# Reshaping a nanobody against a DUF6876 protein

We started with a 121-residue nanobody, modelled against a DUF6876 domain-containing protein from Acaryochloris and resting on a mostly helical patch.

Target sequence: MITAEALQQNLAHCTGTEQWYRHPLGITYTDGIKILTEDAQCMWLVDAITSHQKSYQIIYNPDLQEFQLWLLKVNEDRSAILACYEDSPSTCEPAISQLIPSTDFPMQEIKLYMEQGTLLLPSEH

Starting nanobody: EVQLVESGGGLVQPGGSLTLSCAASGSTIIFLARAWYRQAPGKKRELVAGIMYDGEPLYMDSVKGRFTISRDNAKNSVYLQMNSLRAEDTAVYYCTATLQFPNTLYYRTYWGQGTLVTVSS

In silico complex, binder last:
């Protein structure tokens, strides 16, 4: 498994995307997301975010249809919370919160954006 | 382009009833979801009720048991039956239709212009 520091270094170079990739369940994602999933072996994270996109919390929330902030936060016991926000976690409650029972994700947390059906890193925004 | 027209708003006394209607023009498009939102003066717009493509309804807690959403696909219309109305139900009510673009999870929500419901004695 890649170290947190090496992953952070690789992702820091992702400031835009040249290609878009399709997930089987209907989202697209950027070069930065592809690097993230390969380096951290975390396609399950993309799968989880994609699985929520047909939920009533998103379909009946026009702000979330336009923009979503996804936060994965890994706990000391290796469980994690995957949460979706309309804006910063410091200013609002999550619209969706999912417990991940166990993960080997190398960083303590990561933020991802979903913008109009495309998953991307904040640095690519 | 989809256009939505609400009707049925008005003035009603507490405990009264109203039926809101919303027709969508622009052919026989099947929408992922239809919904009603409301915005009271000085408040944020909020979801009141929705109905998904498969017919599954959703209601905010404060209207459960009093409001009923229904849909007529042949008329491309959605309805909100509002019973046991209270002063706090006073708001402009907006209908929506949500379209999913084929083979994506990209959505577009179309909005009506709103219809005013006033609950007052």
């Amino acid at each position: 498994m890649i170290t947190a520091e090496a992953l952070q270094q690789n992702l820091a170079h992702c400031t835009g995307t040249e290609q878009w990739y399709r997930h089987p369940l209907g989202i697209t994602y950027t070069d930065g997301i592809k690097i993230l999933t390969e380096d951290a072996q975390c396609m399950w994270l993309v799968d989880a975010i994609t699985s929520h996109q047909k939920s009533y919390q998103i379909i009946y929330n026009p702000d979330l249809q336009e923009f979503q902030l996804w936060l994965l936060k890994v706990n000391e016991d290796r469980s994690a919370i995957l949460a979706c926000y309309e804006d910063s976690p410091s200013t609002c409650e999550p619209a969706i919160s999912q417990l991940i029972p166990s993960t080997d994700f190398p960083m303590q947390e990561i933020k991802l954006y979903m913008e109009q059906g495309t998953l991307l890193l904040p640095s690519e925004h | 382009e989809v256009q939505l027209v609400e009707s049925g708003g008005g003035l009603v006394q507490p405990g009264g009833s109203l039926t809101l209607s919303c027709a969508a023009s622009g052919s026989t498009i099947i929408f992922l979801a239809r919904a009603w939102y409301r915005q009271a003066p000085g408040k944020k717009r909020e979801l009141v009720a929705g109905i998904m493509y498969d017919g599954e309804p959703l209601y905010m807690d404060s209207v459960k048991g009093r409001f009923t959403i229904s849909r007529d696909n042949a008329k491309n219309s959605v309805y909100l039956q509002m019973n046991s109305l209270r002063a706090e139900d006073t708001a402009v009510y907006y209908c929506t239709a949500t379209l999913q673009f084929p083979n994506t999870l990209y959505y577009r929500t179309y909005w009506g212009q709103g219809t005013l419901v006033t609950v007052s004695s």

Numbering runs sequentially along each chain, without an antibody scheme. Keep your eye on target Y60. The nanobody surrounded it with A33, A35, L47, M52 and L58, and hydrogen-bonded to it through Y37 and the backbone of I51 and M52. Nearby, binder L32 lay against target I59, and binder W111 against target P62. CDR3 reached further: L105 met target G26, I27, Q53 and K54, Y106 met target Q116, and Y107 and T109 shared target Q65.

All the structures here were predicted, and every binding verdict was computed from them rather than measured.

## Y106L

Versus the starting design, the Y106L variant was predicted to be the stronger binder, and it became the current lead. This CDR3 leucine lay against target Q116, as the tyrosine had. Elsewhere, binder Y37 left target P62, and backbone hydrogen bonds to target Y60 and G26 disappeared, so the contacts did not explain the gain.

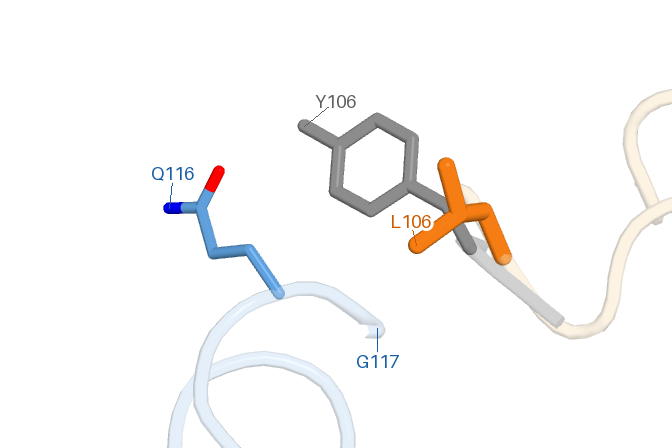
Y106L, with the old side chain in gray, the new one in orange, and target Q116 and G117 in blue. Throughout, dashed lines are the polar contacts of just the one model drawn; a bond that most other predictions lack is treated as absent in the text.

## G50K

With G50K in CDR2, the predicted interaction suffered badly. Glycine had only grazed target Y60, and the lysine variant could not be placed reliably. Perhaps there was no room for a long, charged side chain.

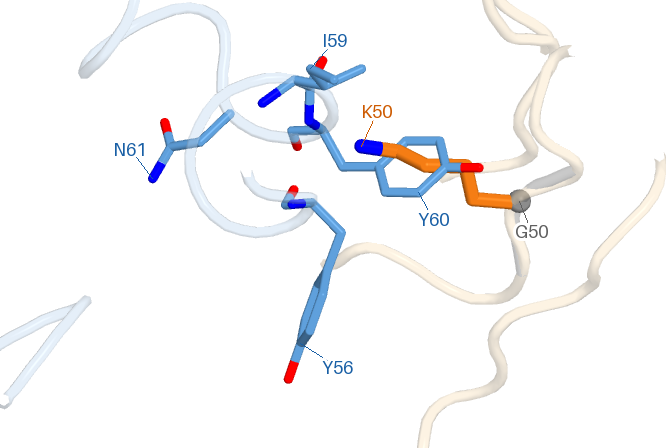
G50K, laid onto the earlier design's pose, with target Y56, I59, Y60 and N61.

## I51Y

I51Y made the modelled binding weaker. Both residues at this CDR2 position hydrogen-bonded to target Y60 through the backbone, and the ring added no contact. Binder Y37 and M52 even recovered the interactions lost with Y106L, leaving the decline unexplained.

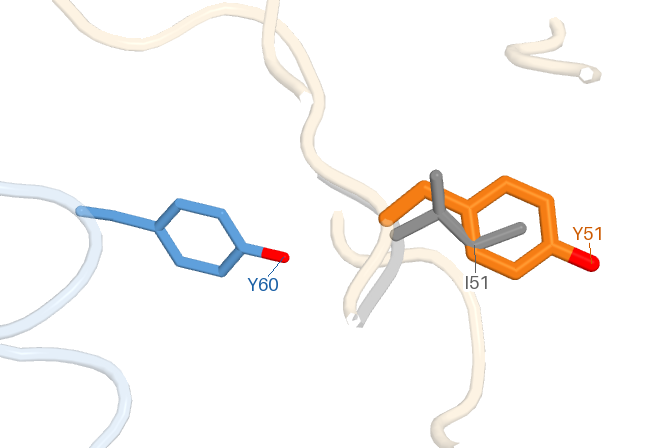
I51Y with target Y60.

## T98S

After T98S in CDR3, predicted binding was sharply reduced. Threonine had brushed target I59 and Q65, whereas serine brushed only I59. The missing methyl group may have helped fill space or support the loop, though the contact change was small for such a drop.

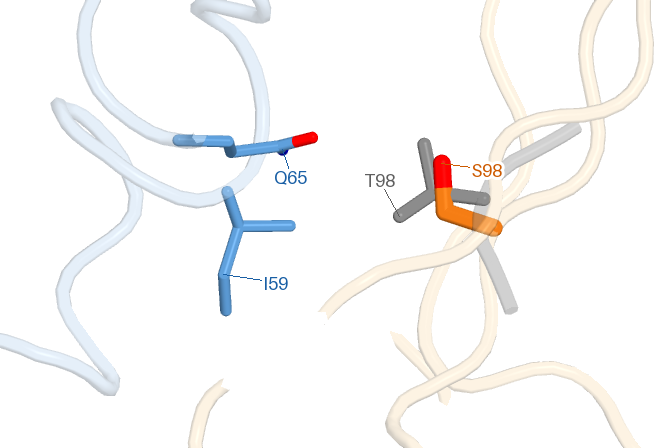
T98S with target I59 and Q65.

## G50N

For G50N, the computed result was a large loss relative to the current lead. Glycine's light touch on target Y60 gave way to a complex with no dependable arrangement. Asparagine is neutral and shorter than lysine, which suggested that even modest bulk was unwelcome here.

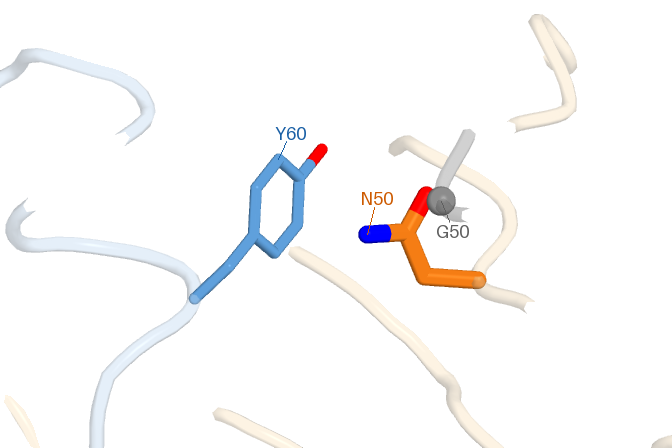
G50N with target Y60.

## R34S

Looking at R34S in CDR1, the predicted verdict was strongly unfavorable. Arginine had scarcely reached target Y60, yet with serine the nanobody's placement became uncertain. Sitting between binder A33 and A35, the arginine may have helped shape the surface that received that tyrosine.

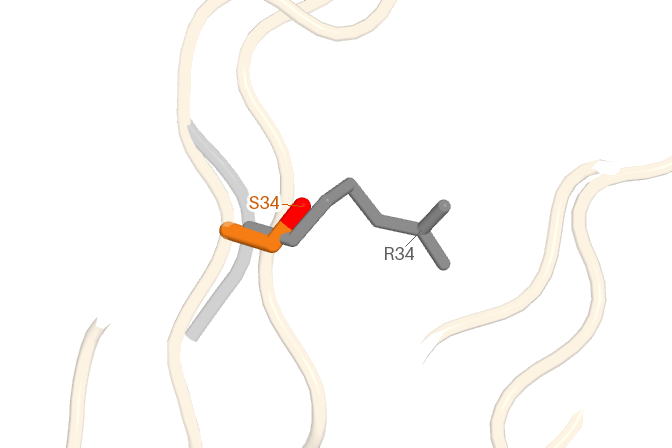
R34S, laid onto the earlier design's pose, with no target residue near enough to draw.

## L105K

Against the current lead, the L105K variant was expected to be a far weaker binder. This CDR3 leucine had nestled among target L25, I27, Q53 and K54, while lysine merely skimmed target G26. A positive charge plausibly suited neither the hydrophobic residues nor the target's own lysine.

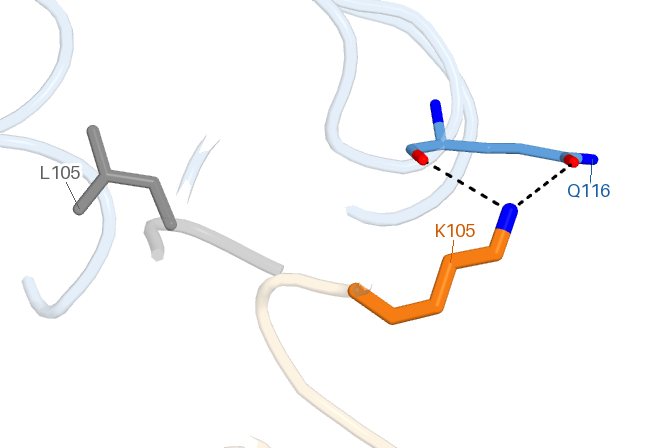
L105K, with the old binder laid onto the new pose and target Q116 drawn.

## L105R

The modelled interaction suffered heavily with L105R. Arginine also gave up leucine's packing for a glancing contact with target G26. Together, the two variants suggested that this patch favored a nonpolar side chain over a long, charged one.

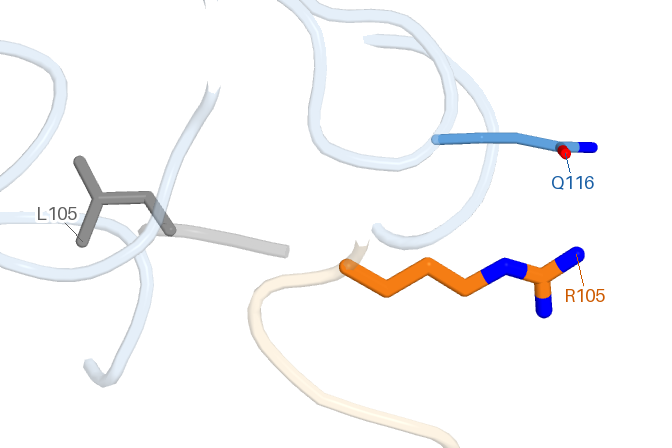
L105R, with the old binder laid onto the new pose and target Q116 drawn.

## T98I

T98I made predicted binding stronger, and it joined Y106L in the current lead. Where threonine had hardly reached target I59 and Q65, isoleucine packed against target I59 and Y60. Notice the order: serine, then threonine, then isoleucine. More nonpolar bulk apparently fitted these hydrophobic neighbors better.

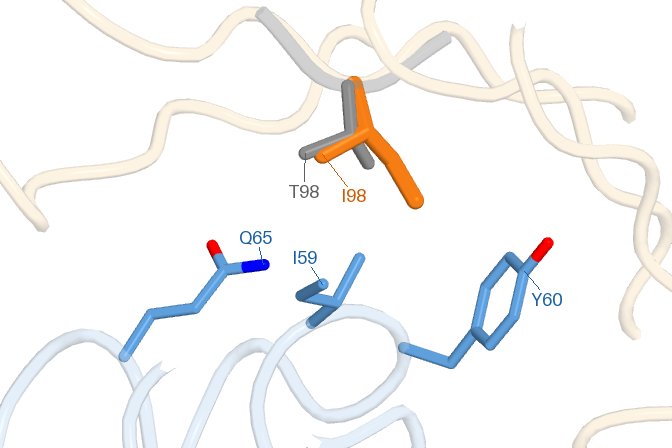
T98I with target I59, Y60 and Q65.

## M52W

After M52W in CDR2, computed binding was reduced. Methionine had rested on target Y60, and tryptophan rested on target I59 instead. The flexible chain may have followed the tyrosine's surface more easily than a broad, rigid ring could.

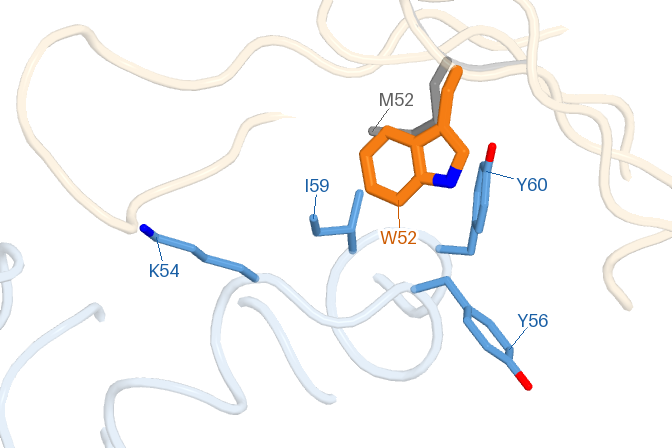
M52W with target K54, Y56, I59 and Y60.

## L106R

For L106R, the predicted result was a gain over the current lead, so arginine was carried forward alongside I98. It kept leucine's packing against target Q116 and G117 and added a hydrogen bond to Q116. Binder T109 also gained a backbone hydrogen bond to target Q65. Arginine probably suited this target loop because its stem could pack while its tip donated a hydrogen bond.

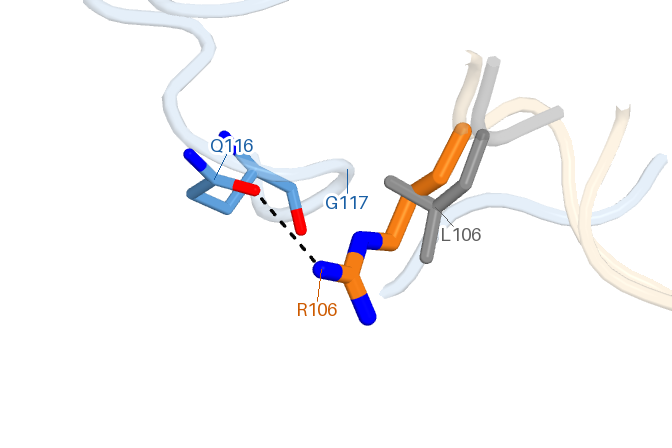
L106R with target Q116 and G117.

## L105I

Turning to L105I, the modelled verdict was unfavorable. Isoleucine kept target I27, Q53 and K54 but exchanged target L25 for T50. The loss was milder than with the charged substitutions, suggesting that hydrophobicity mattered most and the position of the branch mattered too.

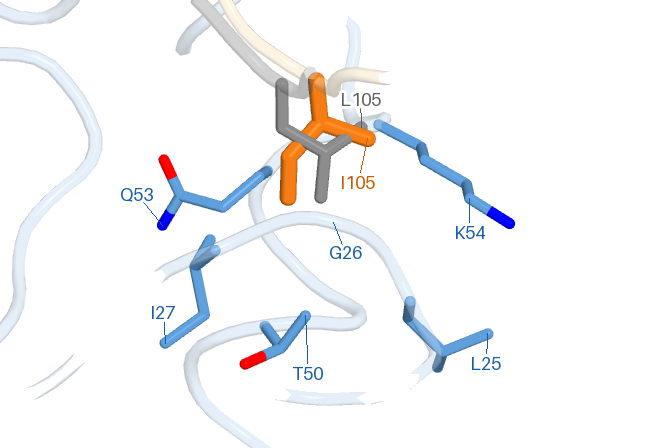
L105I with target L25, G26, I27, T50, Q53 and K54.

## T109I

Compared with the current lead, T109I was predicted to give the weaker binder. This CDR3 threonine had packed against target P62 and hydrogen-bonded to target Q65 through both side chain and backbone. Isoleucine touched both residues without those bonds, the likely cost. Meanwhile, binder L105 gained target T50, and binder Y107 lost target I58.

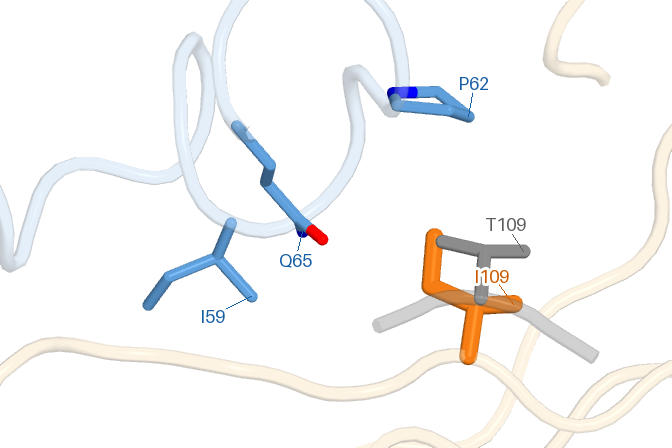
T109I with target I59, P62 and Q65.

## Y107L

With Y107L in CDR3, the computed interaction suffered greatly. Leucine retained target I59 and Q65 but lost target I58 and the hydrogen bond to the backbone of target Q53. Binder I98, R106 and T109 also shed some packing, and new contacts from binder M52, Q100 and L105 did not compensate. Tyrosine's reach and hydroxyl may both have mattered.

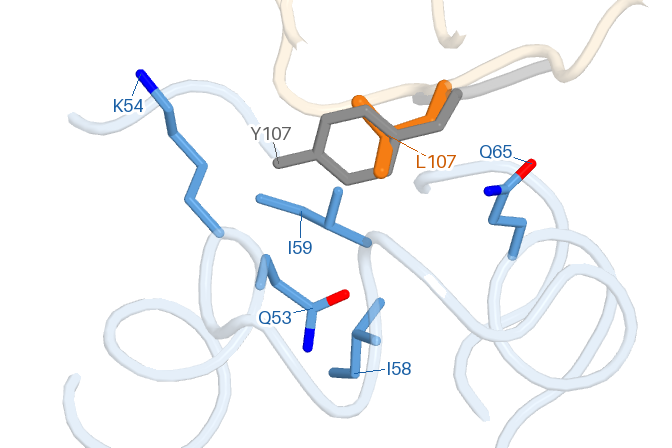
Y107L with target Q53, K54, I58, I59 and Q65.

## I98T

I98T, a return to the original residue, made predicted binding weaker. Packing against target I59 and Y60 faded to faint contact with I59 and Q65. Binder M52 picked up target I59, but binder Y107 lost target I58 and binder T109 lost its backbone bond to target Q65. So isoleucine still appeared useful with binder R106 present.

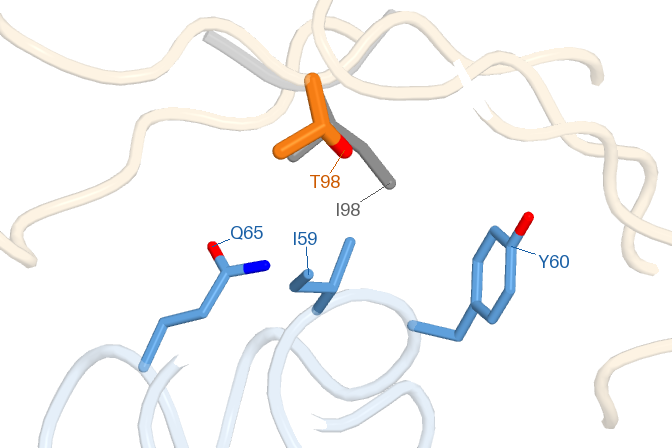
I98T with target I59, Y60 and Q65.

## T104V

After T104V in CDR3, modelled binding was essentially unchanged, and the substitution was not kept. Threonine had grazed target G26, and valine grazed target R22 as well. Binder L105 regained its backbone bond to G26, while binder R106 lost target G117. The hydroxyl seemed dispensable at this edge.

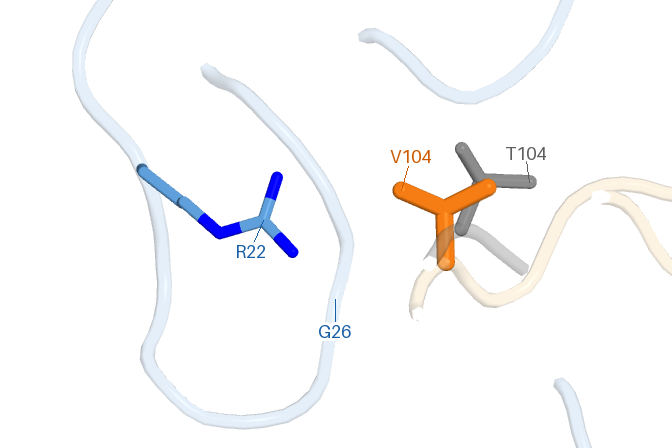
T104V with target R22 and G26.

## N103V

For N103V in CDR3, the predicted result was a large loss against the current lead. Asparagine had only skimmed target G26, whereas valine packed against target R22, and binder T109 lost its backbone bond to target Q65. Those changes hardly explained the size of the drop. Possibly asparagine allowed a loop shape that branched valine resisted.

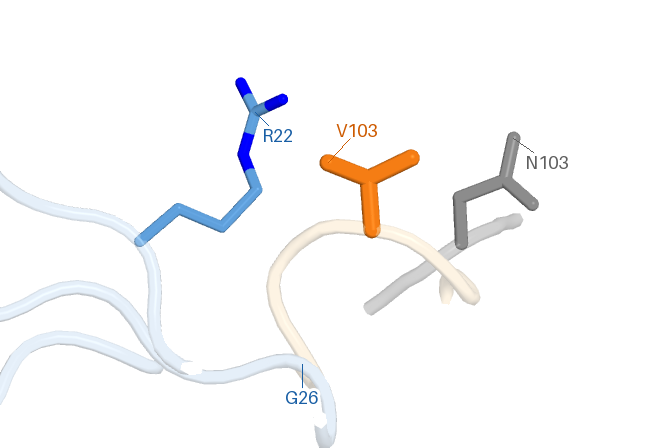
N103V with target R22 and G26.

## The resulting design: T98I/Y106R

The best design overall carried T98I/Y106R, with position 106 reached by way of leucine. It was predicted to bind far better than the start, and its interface was modelled with confidence.

Final nanobody: EVQLVESGGGLVQPGGSLTLSCAASGSTIIFLARAWYRQAPGKKRELVAGIMYDGEPLYMDSVKGRFTISRDNAKNSVYLQMNSLRAEDTAVYYCTAILQFPNTLRYRTYWGQGTLVTVSS

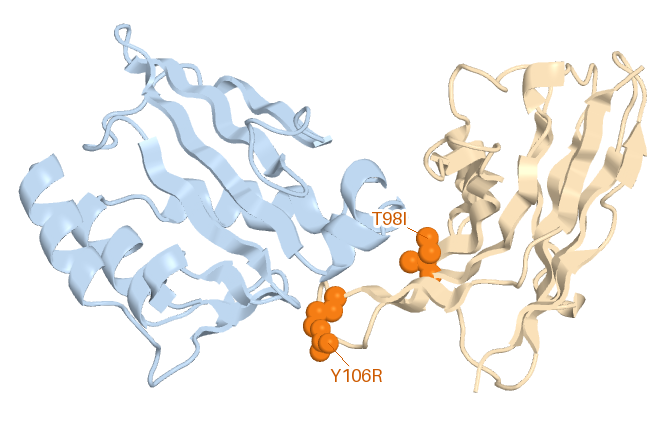
The whole final complex, with the target in pale blue, the binder in pale orange and the T98I/Y106R side chains as orange spheres.

So what does this target want? Around target I59 and Y60, the predictions favored a close, largely nonpolar cradle, with isoleucine at binder 98, flexible methionine at 52 and glycine at 50. Along the binder's CDR3, they favored leucine at 105 for target L25 and I27, arginine at 106 for target Q116, tyrosine at 107 to reach the backbone of target Q53, and threonine at 109 to hydrogen-bond with target Q65.

On the binder, the predictions argued against added bulk at 50, large aromatics at 51 and 52, small polar residues at 98, positive charge at 105, and purely aliphatic replacements at 107 and 109. They also favored keeping binder R34 and N103, which hardly touched the target yet were costly to replace.